# Fitting a minibinder to BetI

A tyrosine stood out on one helix of BetI, a transcriptional regulator from Tsukamurella paurometabola, and the third helix of a 74-residue minibinder lay against it. All structures and binding outcomes described here came from computation, and none was measured.

Target sequence: MRSVAAEAGVSLRLVQYYFTSKQQLLVGALRRLEEQSNERWRARLTRIGADPTPWQVLTAFIEEALPTDPPSRNFYRVSSAFSGLASTDPALAAEPLAGGVGRLRAAVAAAFDDASRAGELAAGADPGLEADTLVALCNGLSTSVIIGHHTPERAVEIASYHLDRLFRKR

Starting binder: HLTPEEKLEKKAFRKFVNDHSTSKVKHQLNRDKTLLEVFKILAEMGFEKEKVEKIIVYLKLHIEVLKEVLEERQ

Backbone model:
Amino acid sequence: MRSVAAEAGVSLRLVQYYFTSKQQLLVGALRRLEEQSNERWRARLTRIGADPTPWQVLTAFIEEALPTDPPSRNFYRVSSAFSGLASTDPALAAEPLAGGVGRLRAAVAAAFDDASRAGELAAGADPGLEADTLVALCNGLSTSVIIGHHTPERAVEIASYHLDRLFRKR
Amino acid sequence: HLTPEEKLEKKAFRKFVNDHSTSKVKHQLNRDKTLLEVFKILAEMGFEKEKVEKIIVYLKLHIEVLKEVLEERQ
């Protein structure tokens, strides 16, 4: 009788340990993947130079946002799955983690603002709406790449085509 | 096949979900399938490999139990 009760107590502790460890590992992995993405983003901007043009910043955003290599594919897959899980789990939803490419929205918006002030955008373009549009486009293209509907090269082609149309012809 | 620890985990999880509604069991099955896919990616990355592989084993056991419970409730 004591051995049955002790076994049940051990089983409950294992279940509790499992749930806690699973959440901690998932959150830790997301934080590490986000840190790695931020490192890639900073490296892209540093490679451009001290004063990147708006075009260069937006091109670098497209390169980071699309899952073109194993690290970016893994980040997108894990981030997308976390978002789905967090939608029904308040503990996960409370984690202060940026979601996918949207974490770079401020930099994208600033680049469009700069381009607008420099007269480089097509007439009537709204920098805030164009930033939201580009982020949404890259989100959708990333899904298409992950599920095999587009190659990474095709997704970059589509995003670049869209971005080129937003700028005045040179 | 299963270690004594794995047998205890399977048994504990079955007891844990035994009183859950069919709707809740279905939801948890879908959630655990998603988590299994994610943890396989973490294993491929080498992230916390030993801990991740242990969670994968437990996710597979949990998925098996959830499927059995749904089968029994048909």

That tyrosine was target Y18. Below, BetI's residues are marked "target", and all others belong to the binder.

## 1. K15->I and F16->W

In helix 1, K15 grazed target A8 and F16 rested on target F19. These mutations yielded a predicted tighter binder than the start, and both were kept.

W16 reached target V15 as well as F19, I15 only brushed target S11, and D32 gained a salt bridge to target K22. The broader indole probably covered more nonpolar surface, though neither mutation was tested alone.

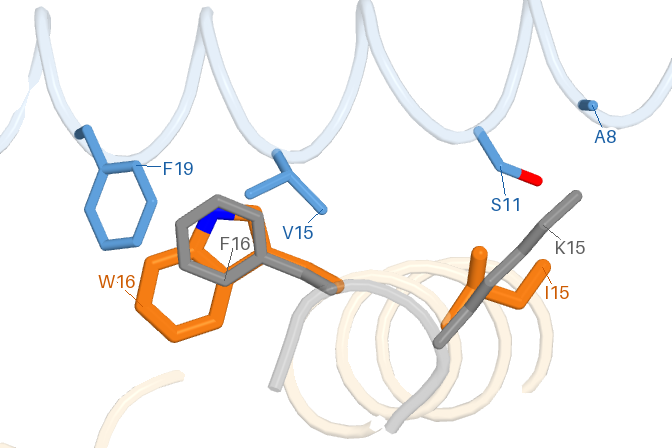
F16->W and K15->I beside target A8, S11, V15 and F19, with old side chains gray, new ones orange and target residues blue. Throughout, dashed lines are the polar contacts of just the one model drawn; the text follows the consensus of the predictions, so the two can differ.

## 2. E9->R and A12->N

E9 skimmed target L14 and Y18, while A12 sat against target S11. The predicted effect of the pair was weaker binding, so variant 1 remained the best design so far.

R9 grazed target Y18 and N12 made a backbone hydrogen bond to target S11, but L8 left target L14 and D32's salt bridge disappeared. Asparagine may have crowded a close approach between helices.

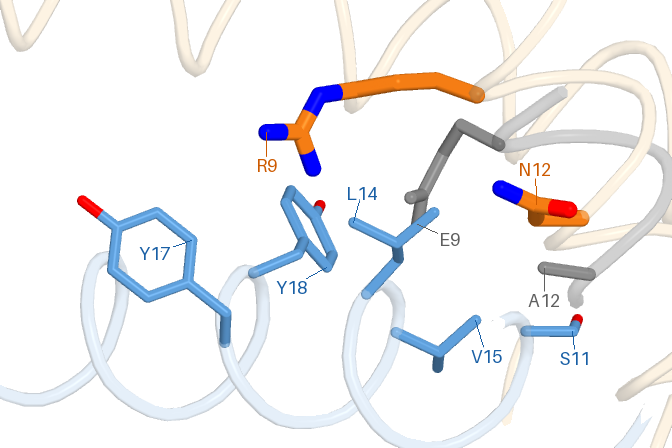
A12->N and E9->R near target S11, L14 and Y18.

## 3. F39->V and Y58->F

F39, in helix 2, lay against target K22 and L25; Y58, in helix 3, met target Y18. The modelled interface afterward was far less stable, and the variant was dropped.

F58 retained its partner, whereas V39 had no lasting contact. Valine was probably too short to replace the ring.

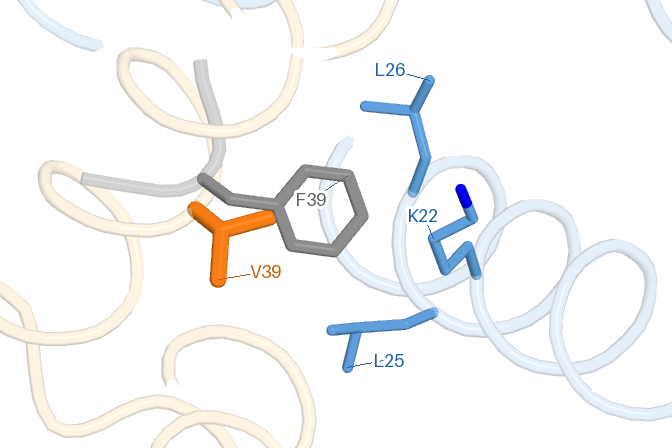
F39->V beside target K22, L25 and L26.

## 4. I41->L and I55->W

I41 touched target N74, R77 and V78, and I55 touched target Y18 and K22. The mutations were expected to weaken binding and were discarded.

L41 lost target V78, while W55 left target K22 and spread over target Y17, Y18, S21 and L25. Wider coverage apparently did not compensate for the isoleucines' fit.

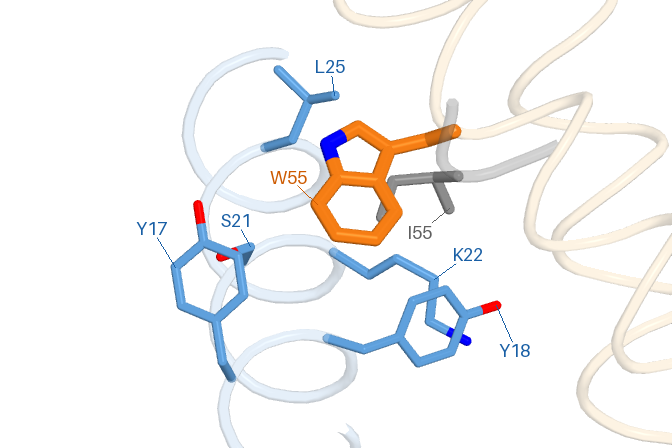
I55->W among target Y17, Y18, S21, K22 and L25.

## 5. I15->L and L59->W

I15 lightly touched target S11, as L59 did target Y18 and K22. In the predictions, this variant behaved as a severely compromised binder and was set aside.

It could not be placed reliably on BetI, so no contacts explained the result.

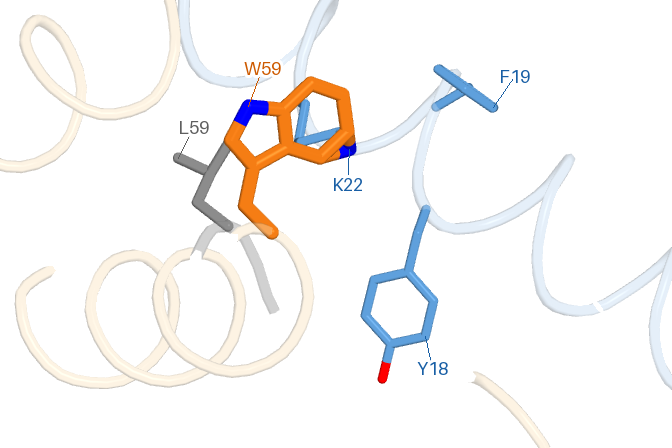
L59->W near target Y18, F19 and K22.

## 6. E9->W and H62->Y

E9 lay at the fringe of target L14 and Y18, and H62 leaned on that tyrosine. Applied to variant 1, the mutations yielded a predicted looser binder and were not kept.

W9 covered target L14, V15 and Y18, but Y62 scarcely reached the tyrosine, and L8, A12 and W16 all lost packing. The new indole may have displaced its neighbors.

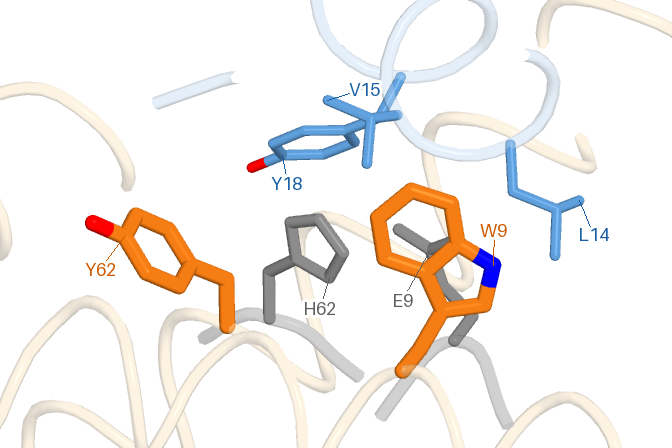
E9->W and H62->Y around target L14, V15 and Y18.

## 7. A12->K and R31->K

A12 contacted target S11; R31 lay on target L85 and paired with target D89. Predicted binding became weaker, leaving variant 1 in place.

K31 preserved arginine's contacts. K12 moved to target V10, and both L8 and W16 lost their packing, again suggesting little room at position 12.

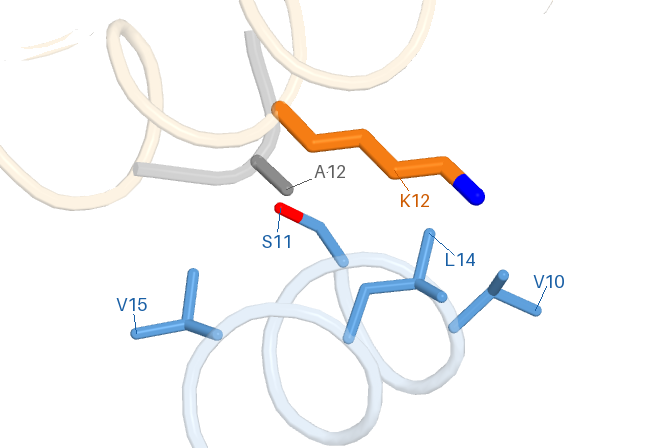
A12->K beside target V10, S11, L14 and V15.

## 8. R31->A and F47->Y

R31 formed its salt bridge with target D89, while F47, in the loop after helix 2, nestled against target L25, G28, A29 and R32. The resulting interface was predicted to be more stable, making this the best design so far.

Y47 added a hydrogen bond to the backbone of target A29, and Q28 met target F19. A31 merely grazed target L85, so the salt bridge appeared dispensable. The new hydroxyl plausibly anchored the loop, although its effect was not isolated.

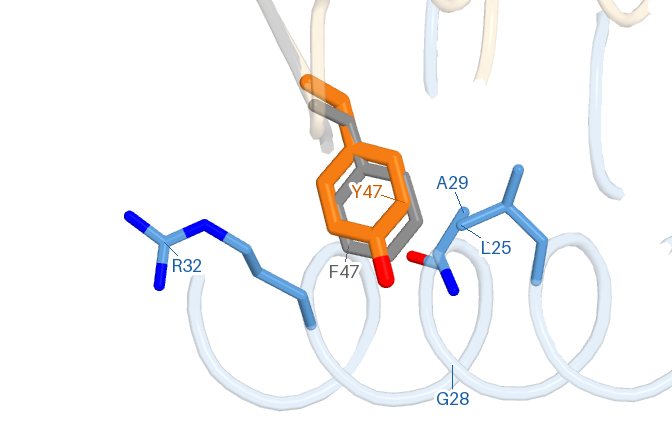
F47->Y against target L25, G28, A29 and R32.

## 9. M45->V and Y47->F

M45 reached target L33 and N74, and Y47 bonded to target A29. The pair was expected to weaken binding greatly, so variant 8 stood.

The binder shifted, with V45 meeting target R32 and Q36, and F47 reaching target F19 but lacking the hydrogen bond. Losing both methionine's length and the hydroxyl may have unseated this end.

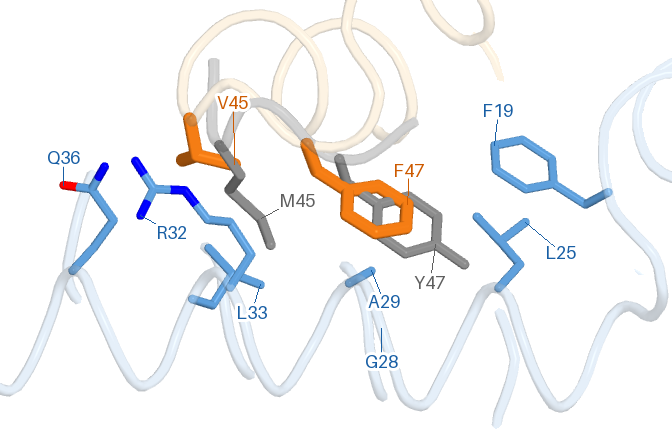
Y47->F and M45->V near target F19, A29, R32, L33 and Q36, with the old binder overlaid on the new pose.

## 10. E9->G and L35->I

E9 brushed target L14 and Y18, and L35 spanned target K22 and L85. This variant behaved computationally about like the best design so far and was not adopted.

I35 kept both partners, while G9 had no steady one, suggesting that the glutamate had contributed little.

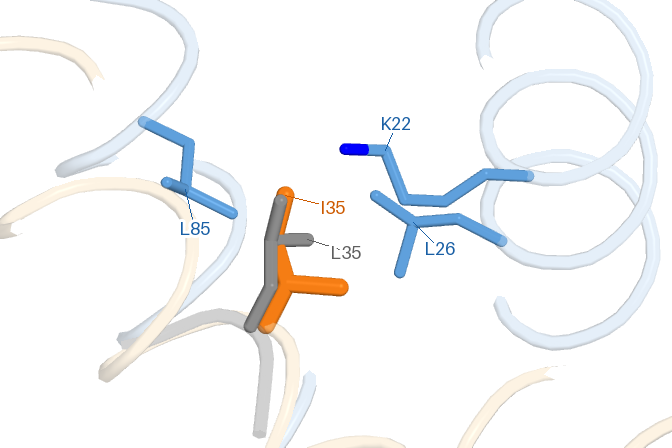
L35->I near target K22, L26 and L85.

## 11. E48->I and K51->F

E48 in the loop and K51 in helix 3 both rested on target L25. Replacing them yielded a much looser predicted binder, which was rejected.

Neither new side chain held any contact. Charged residues can pack through their carbon stems while their tips stay in water, an arrangement that perhaps suited this edge.

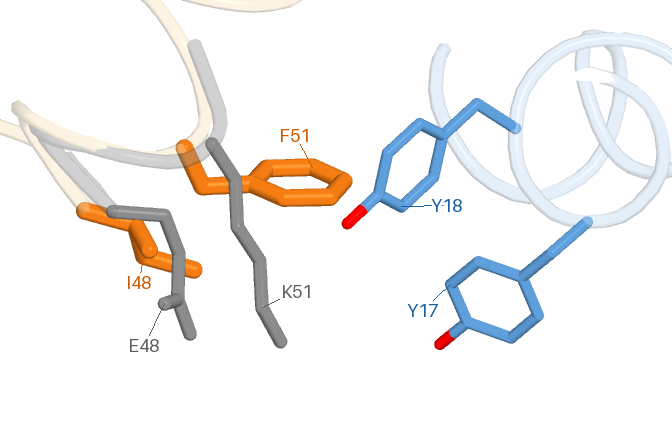
K51->F and E48->I with target Y17 and Y18, the old binder overlaid on the new pose.

## 12. E44->Q and M45->K

E44 skimmed target R77, and M45 bridged target L33 and N74. The computed effect was weaker binding than variant 8, and neither mutation stayed.

Q44 lost touch with BetI, and K45 held only target L33. A charged tip may have been a poor substitute for methionine's nonpolar end.

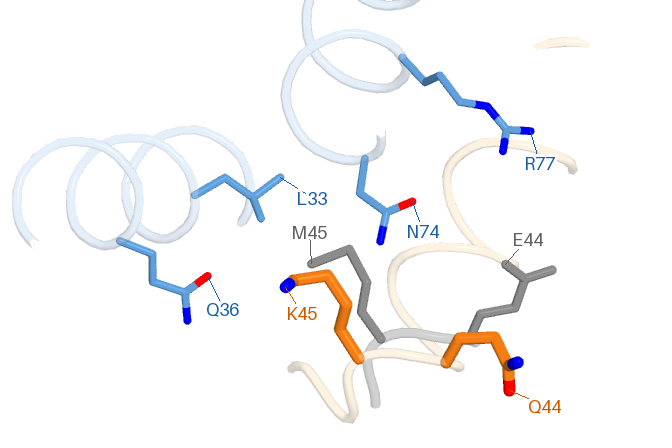
M45->K and E44->Q beside target L33, Q36, N74 and R77.

## 13. Y47->F and Y58->N

Y47 hydrogen-bonded to target A29, and Y58 lay on target Y18. After these mutations the computed interface was far less stable, and variant 8 remained.

F47 packed without the bond, N58 made no stable contact, and M45 left target N74. Since phenylalanine at 58 had earlier preserved the contact, reaching target Y18 probably depended on a ring.

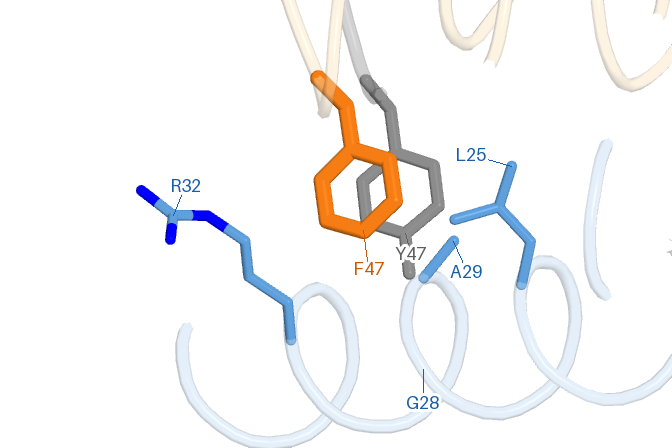
Y47->F against target L25, G28, A29 and R32.

## 14. H27->Q and V38->Q

Along helix 2, H27 met target T88 and V38 met target V78. The glutamines were expected to weaken binding sharply and were discarded.

Q38 touched target A81 and bonded to the backbone of target V78, but Q27 scarcely reached target T88, and T34 and I41 lost packing. The hydrogen bond seemingly did not repay disturbing a nonpolar patch.

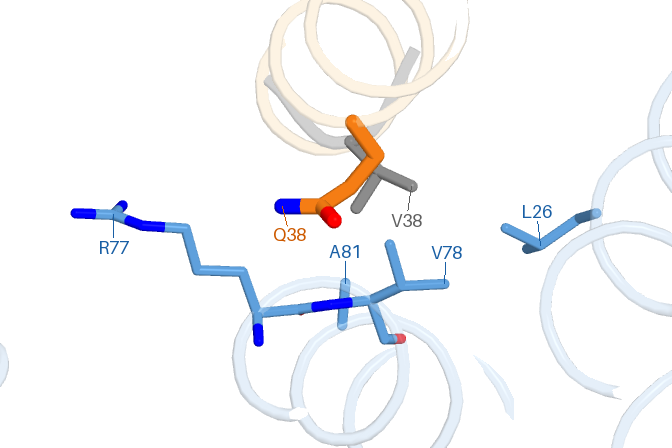
V38->Q among target L26, R77, V78 and A81.

## 15. T34->I and L35->Y

Both residues touched target L85, and L35 also met target K22. The variant behaved as an improved binder in the predictions and became the best design so far.

With those contacts intact, I34 added target A81 and Y35 added target L26. V38 also reached target A81, and H62 hydrogen-bonded to target Y18. Together, the larger side chains probably filled the space between target helices better.

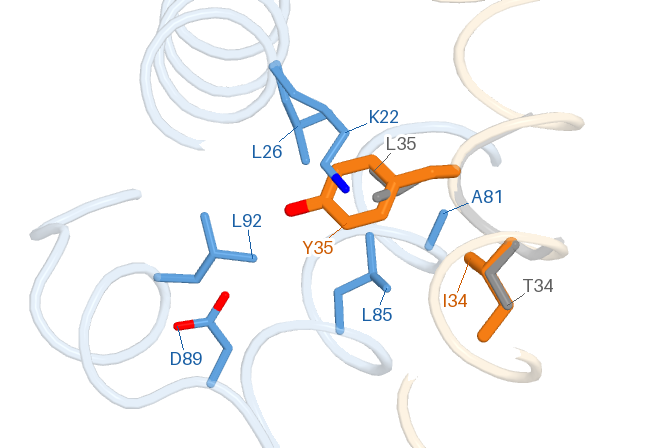
L35->Y and T34->I near target K22, L26, A81 and L85.

## 16. Y35->A and Y47->F

Y35 spanned target K22, L26 and L85, while Y47 bonded to target A29. Mutating both yielded a predicted looser binder than variant 15, and neither change was kept.

A35 only brushed target L85, and the hydrogen bonds from positions 47 and 62 vanished. Lost bulk and lost bonding may both have mattered.

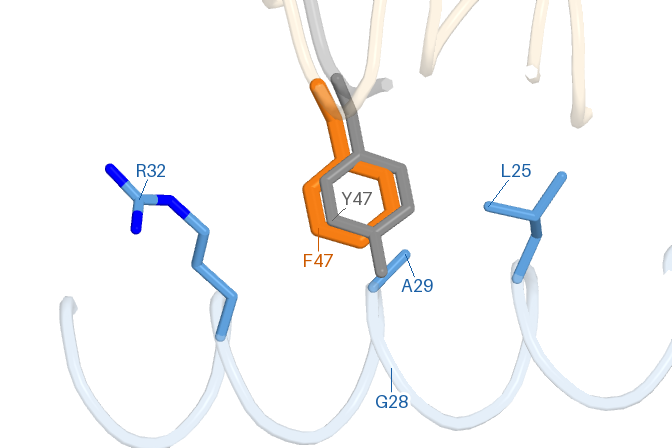
Y47->F beside target L25, G28, A29 and R32.

## What BetI wanted from a binder

Variant 15 was the overall best, carrying K15->I, F16->W, R31->A, T34->I, L35->Y and F47->Y. Its interface was modelled with confidence, and its predicted binding was far better than the start's.

Final binder: HLTPEEKLEKKAFRIWVNDHSTSKVKHQLNADKIYLEVFKILAEMGYEKEKVEKIIVYLKLHIEVLKEVLEERQ

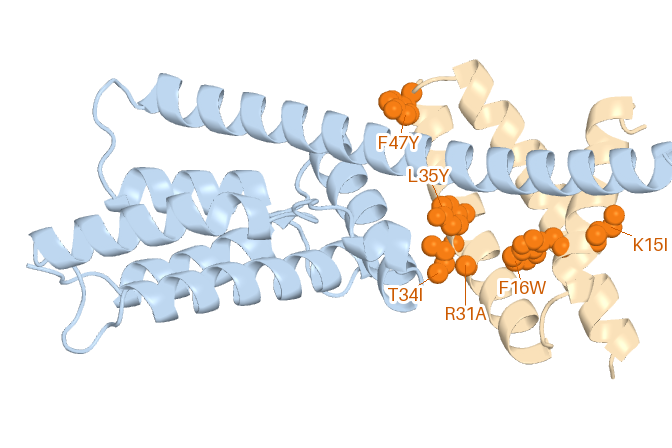
The final complex, with the target pale blue, the binder pale orange and side chains that differ from the start as orange spheres.

Because mutations came in pairs, preferences at single positions remained inferences. The predictions favored aromatics across the interface: W16 on target V15 and F19, Y35 and F39 around target K22, Y47 bonded to target A29, and Y58 with H62 on target Y18. Between them, they favored nonpolar I34, V38, I41, M45 and I55, with a small alanine at 12 and flexible E48 and K51 beside target L25.

They disfavored variants that enlarged position 12, put tryptophan at 9, 55 or 59, made 38 or 45 polar, made 48 and 51 hydrophobic, or removed the rings at 35, 39 or 58.